# Designing a minibinder for the helical face of an integration host factor-like protein

A tryptophan, large and flat, sits between an arginine-rich helix and a run of leucine, glutamine and serine at the site studied here. The target is an integration host factor-like helix-two turn-helix domain-containing protein from Peterkaempfera, and the binder is a 91-residue miniprotein. All structures are computed, so every effect on binding is a prediction, not a measurement.

Target sequence: MTRRNSWETGTSGGAAVHPHIRAELLSEVSTDGVIGLTRVLRAAGRGDQDAAQMPVAALLRALPGMGSLTAHELLRSAHIREDQQVRDLDAYQWGPLLQIMSRLSRAPYGIR

Starting binder: SSLKEAIREERKETFSDLIEIAIGAGKMLEKKLGSGKKGKKEVKKNLEENAKQIKKMFSKKESAEFLKELKKEMPEDKEYLDVIAKVLLSP

Structure prediction before any mutation:
Amino acid sequence: MTRRNSWETGTSGGAAVHPHIRAELLSEVSTDGVIGLTRVLRAAGRGDQDAAQMPVAALLRALPGMGSLTAHELLRSAHIREDQQVRDLDAYQWGPLLQIMSRLSRAPYGIR
Amino acid sequence: SSLKEAIREERKETFSDLIEIAIGAGKMLEKKLGSGKKGKKEVKKNLEENAKQIKKMFSKKESAEFLKELKKEMPEDKEYLDVIAKVLLSP
Repeated sequence: MTRRNSWETGTSGGAAVHPHIRAELLSEVSTDGVIGLTRVLRAAGRGDQDAAQMPVAALLRALPGMGSLTAHELLRSAHIREDQQVRDLDAYQWGPLLQIMSRLSRAPYGIR
Repeated sequence: SSLKEAIREERKETFSDLIEIAIGAGKMLEKKLGSGKKGKKEVKKNLEENAKQIKKMFSKKESAEFLKELKKEMPEDKEYLDVIAKVLLSP
């Protein structure tokens, strides 16, 4: 039943960017593509605060070969805002996001 | 070879991560809608839809193999796993 005080430890404690940790998360995605993206999303679901605070848009744009226009169109199709963090995804946005990931994992666009 | 084993292990880890993501989304929806008859139906539909996307990423054989091990690791999520497994192993 013990929970951290949200105003002392929650999102405000991590509101400032952690440049090295953020860079490592983006590197997971740029290095491993959809596999890396999946790992970051699972870490967020397990309570990793740095992963949870990552904008979904930043994660998508870190994918190898991901163009800015393509990322914009993908986010729009899933109704995900440019500033929306992983922790802010609602239950109905995960389906479209998983669909995007499945399409990207099968596409021969040279990120592997 | 050890390279093939490393690739398979990486795929198994990715599979497990995706299953956890799908279960997490279902739990989020259950918390929002409640555990009544209507809420359970919507959660089941959500799990099935997400499982269909995961199904596109793995063969039925891989899914069967990975699910066998994952069910041992996630006993408290059996109800969710059963819904997902039915989709992954379907024709």

The binder's first helix runs past the target's Thr38, Arg42, Trp94 and Ala91, while its second meets Leu98, Gln99 and Ser102. Each mutant is compared with the parent, the best design so far. Replaced residues always belong to the binder, and the partners they touch belong to the target.

## The second helix, facing Leu98 and Ser102

Binder Gln53 rests against Leu98 and Gln99. Would you expect Gln53 to Glu to help the binder engage the target?

Prediction: Yes, it should help, and this mutant becomes the parent. Glu53 keeps both contacts and adds a backbone hydrogen bond with Ser102, while binder Ile21 reaches Leu98. A negative charge may suit this arginine-rich site, although no new salt bridge appears.

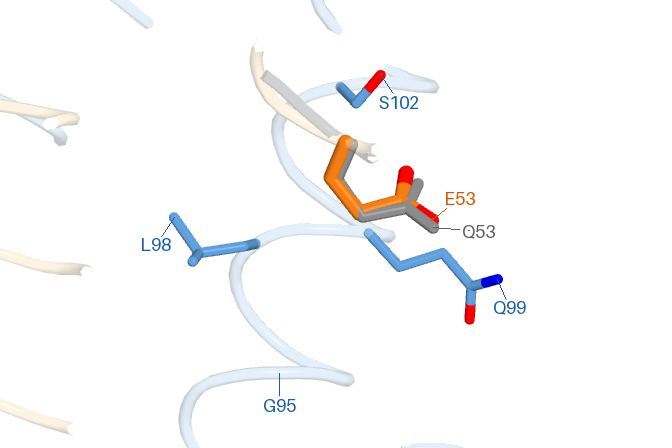
Gln53 to Glu beside Leu98, Gln99 and Ser102, with the old side chain gray, the new one orange and target residues blue. These views use one predicted model apiece and draw its polar contacts as dashes; some don't hold up in repeat predictions, and the text doesn't count them.

Glu53 now touches Leu98, Gln99 and Ser102. After Glu53 to Lys, does the binder attach better?

Prediction: No, it should attach less well, so Glu53 stays. Lysine keeps those contacts and even hydrogen-bonds to the Gly95 backbone, but binder Thr14 loses Thr38. Positive charge may be unwelcome here despite the extra bond.

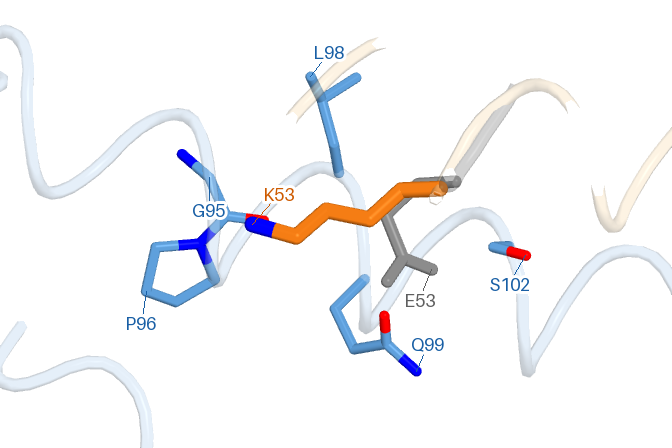
Glu53 to Lys, with the target's Gly95, Leu98, Gln99 and Ser102.

Met57 lies against Ser102. What does Met57 to Lys do to complex formation?

Prediction: It is strongly disfavoured, and Met57 stays. The model finds no reliable binding arrangement. Trading a neutral chain for a cation near the target's Arg106 plausibly introduces repulsion.

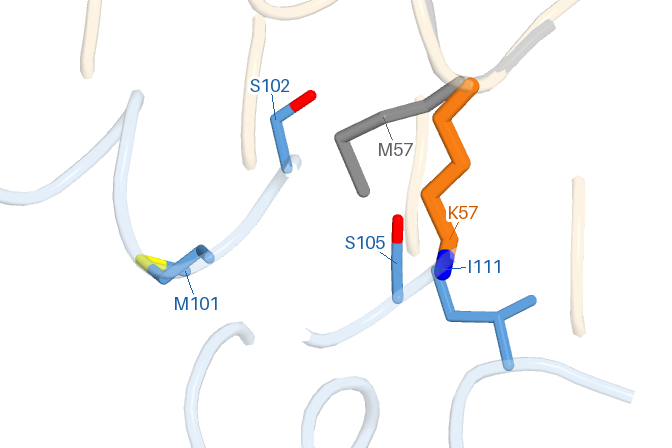
Met57 to Lys, laid onto the parent's pose near Met101, Ser102 and Ser105.

## The first helix, from Ile35 to Trp94

Glu20 leans on Arg42 and forms a salt bridge with Arg46, while Ala25 sits against Trp94. Would Glu20 to Asp with Ala25 to Leu help engagement?

Prediction: No, the pair should hinder it severely, and neither is kept. No dependable complex emerges. Leucine may be too large beside the tryptophan, but this mutant cannot separate the replacements.

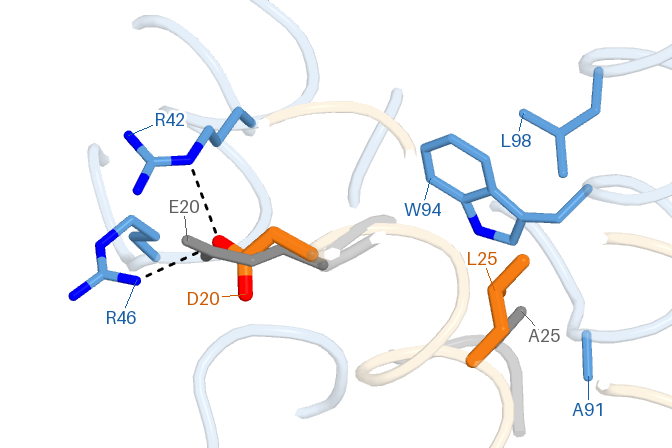
Glu20 to Asp and Ala25 to Leu, with Arg42, Arg46 and Trp94.

Arg11 only grazes Ile111 and Arg112, and Thr14 contacts Thr38. Does the binder attach better after Arg11 to Gln and Thr14 to Ile?

Prediction: No, it should attach far less well, so the parent stands. Gln11 finds no lasting partner, Ile14 meets Ile35 instead of Thr38, and binder Glu53 loses Leu98 as the binder shifts. The greasier isoleucine may favour a poorer placement, though either replacement could be responsible.

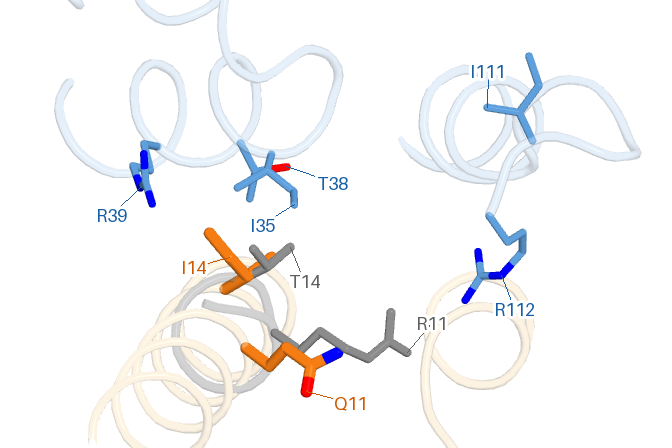
Arg11 to Gln and Thr14 to Ile, with Ile35, Thr38, Ile111 and Arg112.

Glu20 still contacts Arg42 and pairs with Arg46. How does Glu20 to Ser affect complex formation?

Prediction: It is essentially unaffected, and the parent is retained. Serine touches Arg42 but gives up the salt bridge, and binder Ile21 loses Leu98. The ion pair seems dispensable, perhaps because water competes for both charges.

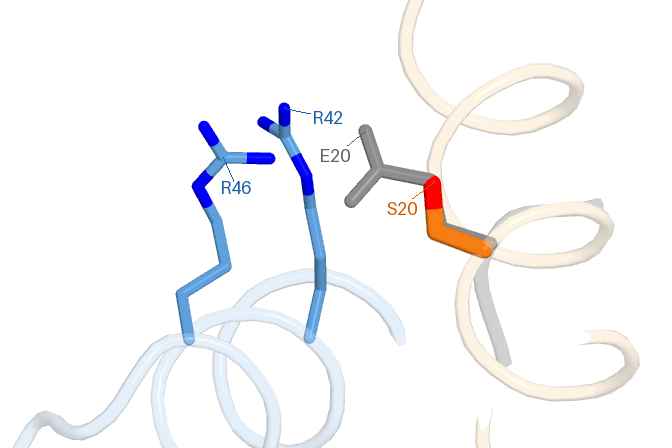
Glu20 to Ser, with the target's Arg42 and Arg46.

Ala25 presents only a methyl group to Trp94. Would you expect Ala25 to Glu to help?

Prediction: No, it should hinder engagement badly, and Ala25 stays. The binder has no convincing placement. This replacement acts alone, suggesting that the space against the indole ring cannot take a longer, charged side chain.

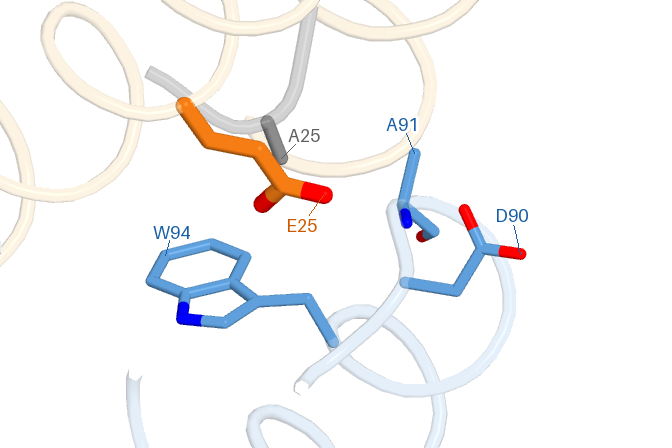
Ala25 to Glu, with the target's Asp90, Ala91 and Trp94.

Met28 touches Asp90, Ala91 and Trp94, and Lys31 hydrogen-bonds to the backbone of the target's Glu8. Is attachment better after Met28 to Gln and Lys31 to Glu?

Prediction: Yes, it should be better, and both replacements enter the parent. Gln28 stays against Asp90 and Ala91 and hydrogen-bonds to the backbones of Leu89 and Ala91. Glu31 has no stable partner, and binder Ile21 loses Leu98. An amide can satisfy backbone groups that methionine merely covers, but the charge reversal at position 31 may also contribute.

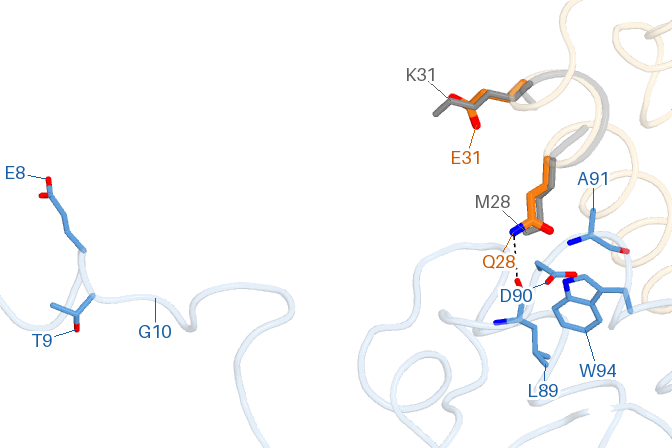
Met28 to Gln and Lys31 to Glu, with Glu8, Leu89, Asp90, Ala91 and Trp94.

Ala25 meets Trp94, and Met57 on the second helix meets Ser102. What do Ala25 to Val and Met57 to Arg do to complex formation?

Prediction: It is strongly disfavoured, so neither is kept. No trustworthy arrangement is found. Each echoes an earlier setback, bulk at position 25 or positive charge at 57, and either might suffice.

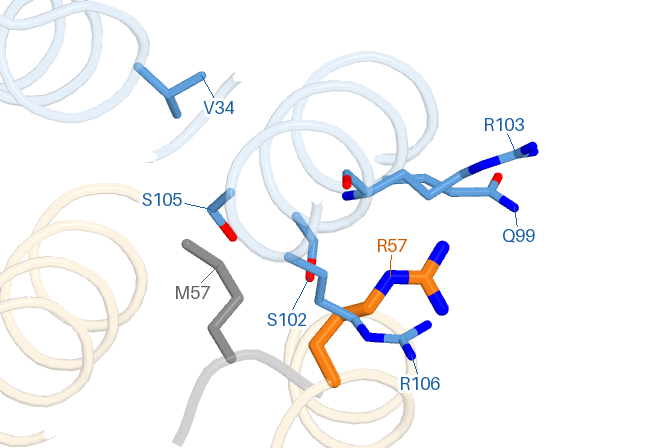
Met57 to Arg, with the target's Ser102, Arg103, Ser105 and Arg106.

Leu29 nestles against Ala91 and Tyr92. Would Leu29 to Phe help engagement?

Prediction: No, it should hinder it, and Leu29 stays. Phenylalanine touches the same residues, so the contacts do not explain the loss. Its rigid ring may simply fit less well.

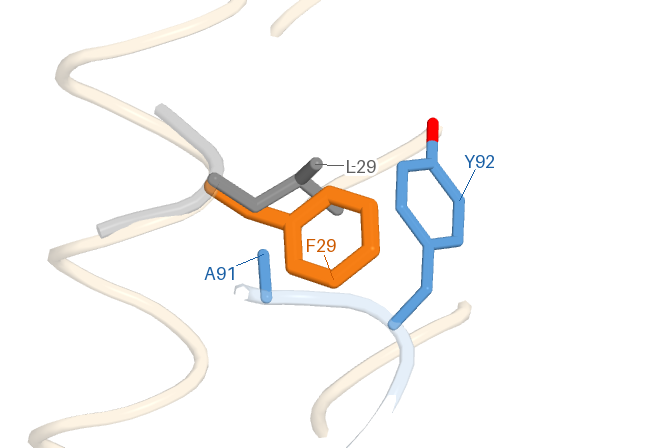
Leu29 to Phe, with the target's Ala91 and Tyr92.

Asp17 contacts Thr38 and forms a salt bridge with Arg42, while Ala25 faces Trp94. Does the binder attach better after Asp17 to Trp and Ala25 to Arg?

Prediction: No, it should attach far less well, and the parent stands. The model yields no credible complex. Losing the acid may hurt, but every enlargement at position 25 has accompanied such a collapse, so Trp17 cannot be judged separately.

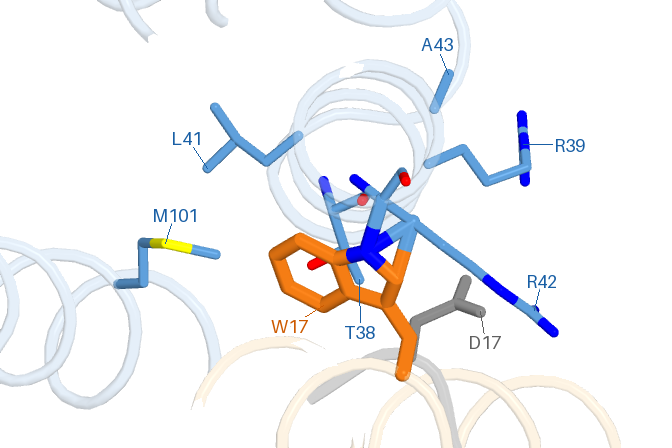
Asp17 to Trp, with the target's Thr38, Leu41 and Arg42.

In this parent, Glu20 forms salt bridges with both Arg42 and Arg46. What does Glu20 to Asp alone do to complex formation?

Prediction: It is about unchanged, and Glu20 stays. The shorter acid still touches Arg42 but pairs only with Arg46. This tolerance points to Leu25 as the likely problem in the earlier double mutant, although the parent has since changed.

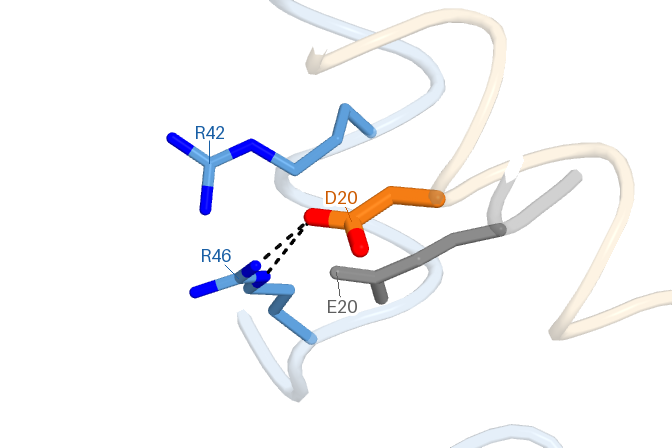
Glu20 to Asp, with the target's Arg42 and Arg46.

## Both helices, around Ala91 and Leu98

Gln28 hydrogen-bonds to the Leu89 and Ala91 backbones and touches Asp90 and Ala91, while Glu53 contacts Leu98 and Gln99. Would Gln28 to Met with Glu53 to Gln help?

Prediction: No, restoring these starting residues should hinder engagement severely, so neither is kept. Met28 touches only Asp90, whereas Gln53 keeps the same partners. The lost hydrogen bonds are a likely cause, but the lost charge may matter too.

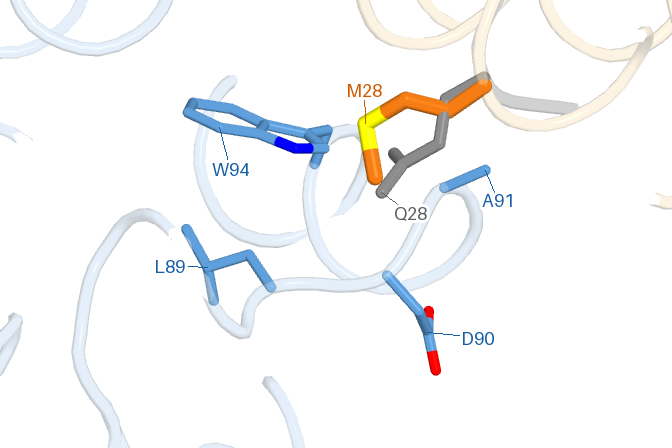
Gln28 to Met, with the target's Leu89, Asp90, Ala91 and Trp94.

Ile21 fits among Leu41, Arg42 and Trp94, and Glu53 rests on Leu98 and Gln99. Is attachment better after Ile21 to Met and Glu53 to Gln?

Prediction: No, it should be far poorer, and the parent stands. Met21 keeps Leu41 and Trp94, but both it and binder Glu20 stop packing against Arg42. Gln53 keeps its partners. Branched isoleucine may fill this space better, though Gln53 features in both this setback and the preceding one.

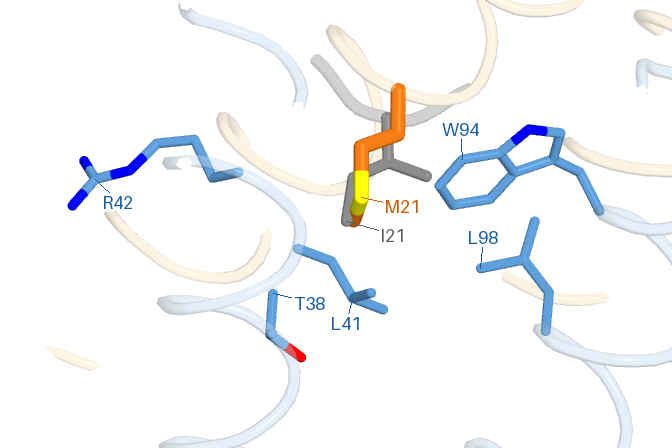
Ile21 to Met, with the target's Leu41, Arg42, Trp94 and Leu98.

Asn46 only brushes Ala91, and Glu53 contacts Leu98 and Gln99. How do Asn46 to Met and Glu53 to His affect complex formation?

Prediction: It is favoured, and both join the parent. Met46 packs against Ala91 and Tyr92, while His53 adds Gly95 and a backbone hydrogen bond with Ser102. Binder Ile21 regains Leu98, and Gln28 trades its hydrogen bond to Ala91 for one to Trp94. Broader packing probably helps, though the credit cannot be divided. Evidently position 53 need not be acidic.

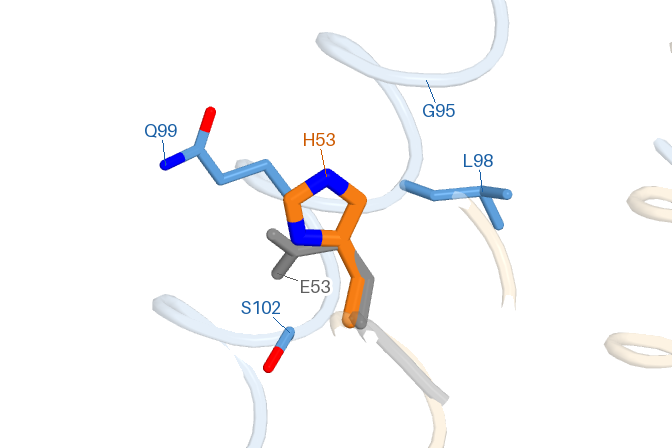
Glu53 to His, with the target's Gly95, Leu98, Gln99 and Ser102.

Leu18 lies against Thr38, and Asn50 against Leu98. Would you expect Leu18 to Thr with Asn50 to Gln to help?

Prediction: No, they should hinder engagement greatly, and neither is kept. Thr18 barely reaches Thr38 and Leu98. Gln50 still touches Leu98, but binder Ile21 loses it and binder Met46 loses Tyr92. A smaller residue at 18 may leave a gap, or a longer one at 50 may disturb its neighbours.

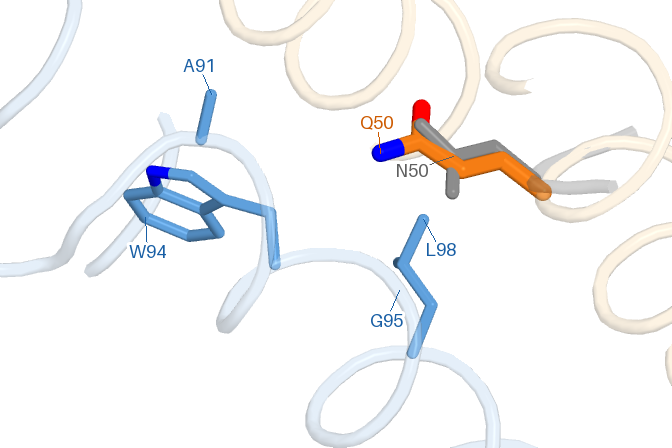
Asn50 to Gln, with the target's Ala91, Trp94, Gly95 and Leu98.

## The assembled interface

The best design carries Met28 to Gln, Lys31 to Glu, Asn46 to Met and Gln53 to His. It is predicted to bind far better than the start, with a confidently modelled interface that also includes a salt bridge from binder Lys32 to target Asp90.

Final binder: SSLKEAIREERKETFSDLIEIAIGAGKQLEEKLGSGKKGKKEVKKMLEENAKHIKKMFSKKESAEFLKELKKEMPEDKEYLDVIAKVLLSP

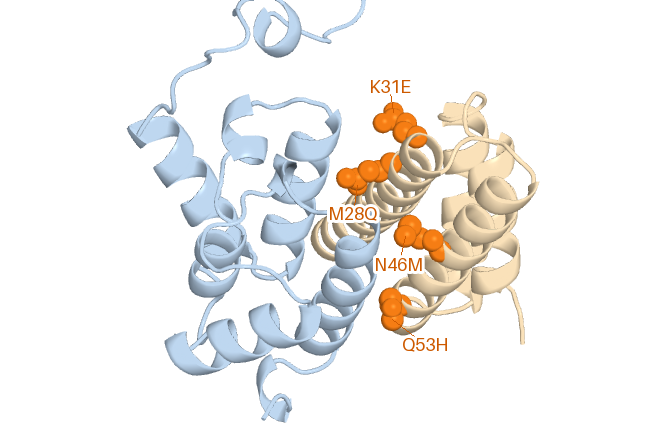
The final complex, with the target pale blue, the binder pale orange and side chains that differ from the start as orange spheres.

## What this target wants

The predictions favour close nonpolar packing around the target's Trp94, with a small alanine at binder position 25 and isoleucine at 21, which also reaches Leu41, Arg42 and Leu98. Binder Leu29 and Met46 cover Ala91 and Tyr92, while Gln28 offers an amide to the Leu89 backbone and Trp94. Against the target's Gly95 to Ser102 stretch, the favoured arrangement is Asn50, neutral Met57, and histidine or glutamate at 53. Binder Thr14, Asp17 and Leu18 hold the Thr38 and Arg42 region, though none is tested alone. Position 20 tolerates a shorter acid or serine.

The predictions argue against enlarging position 25, placing lysine at 53 or 57, and putting phenylalanine at 29.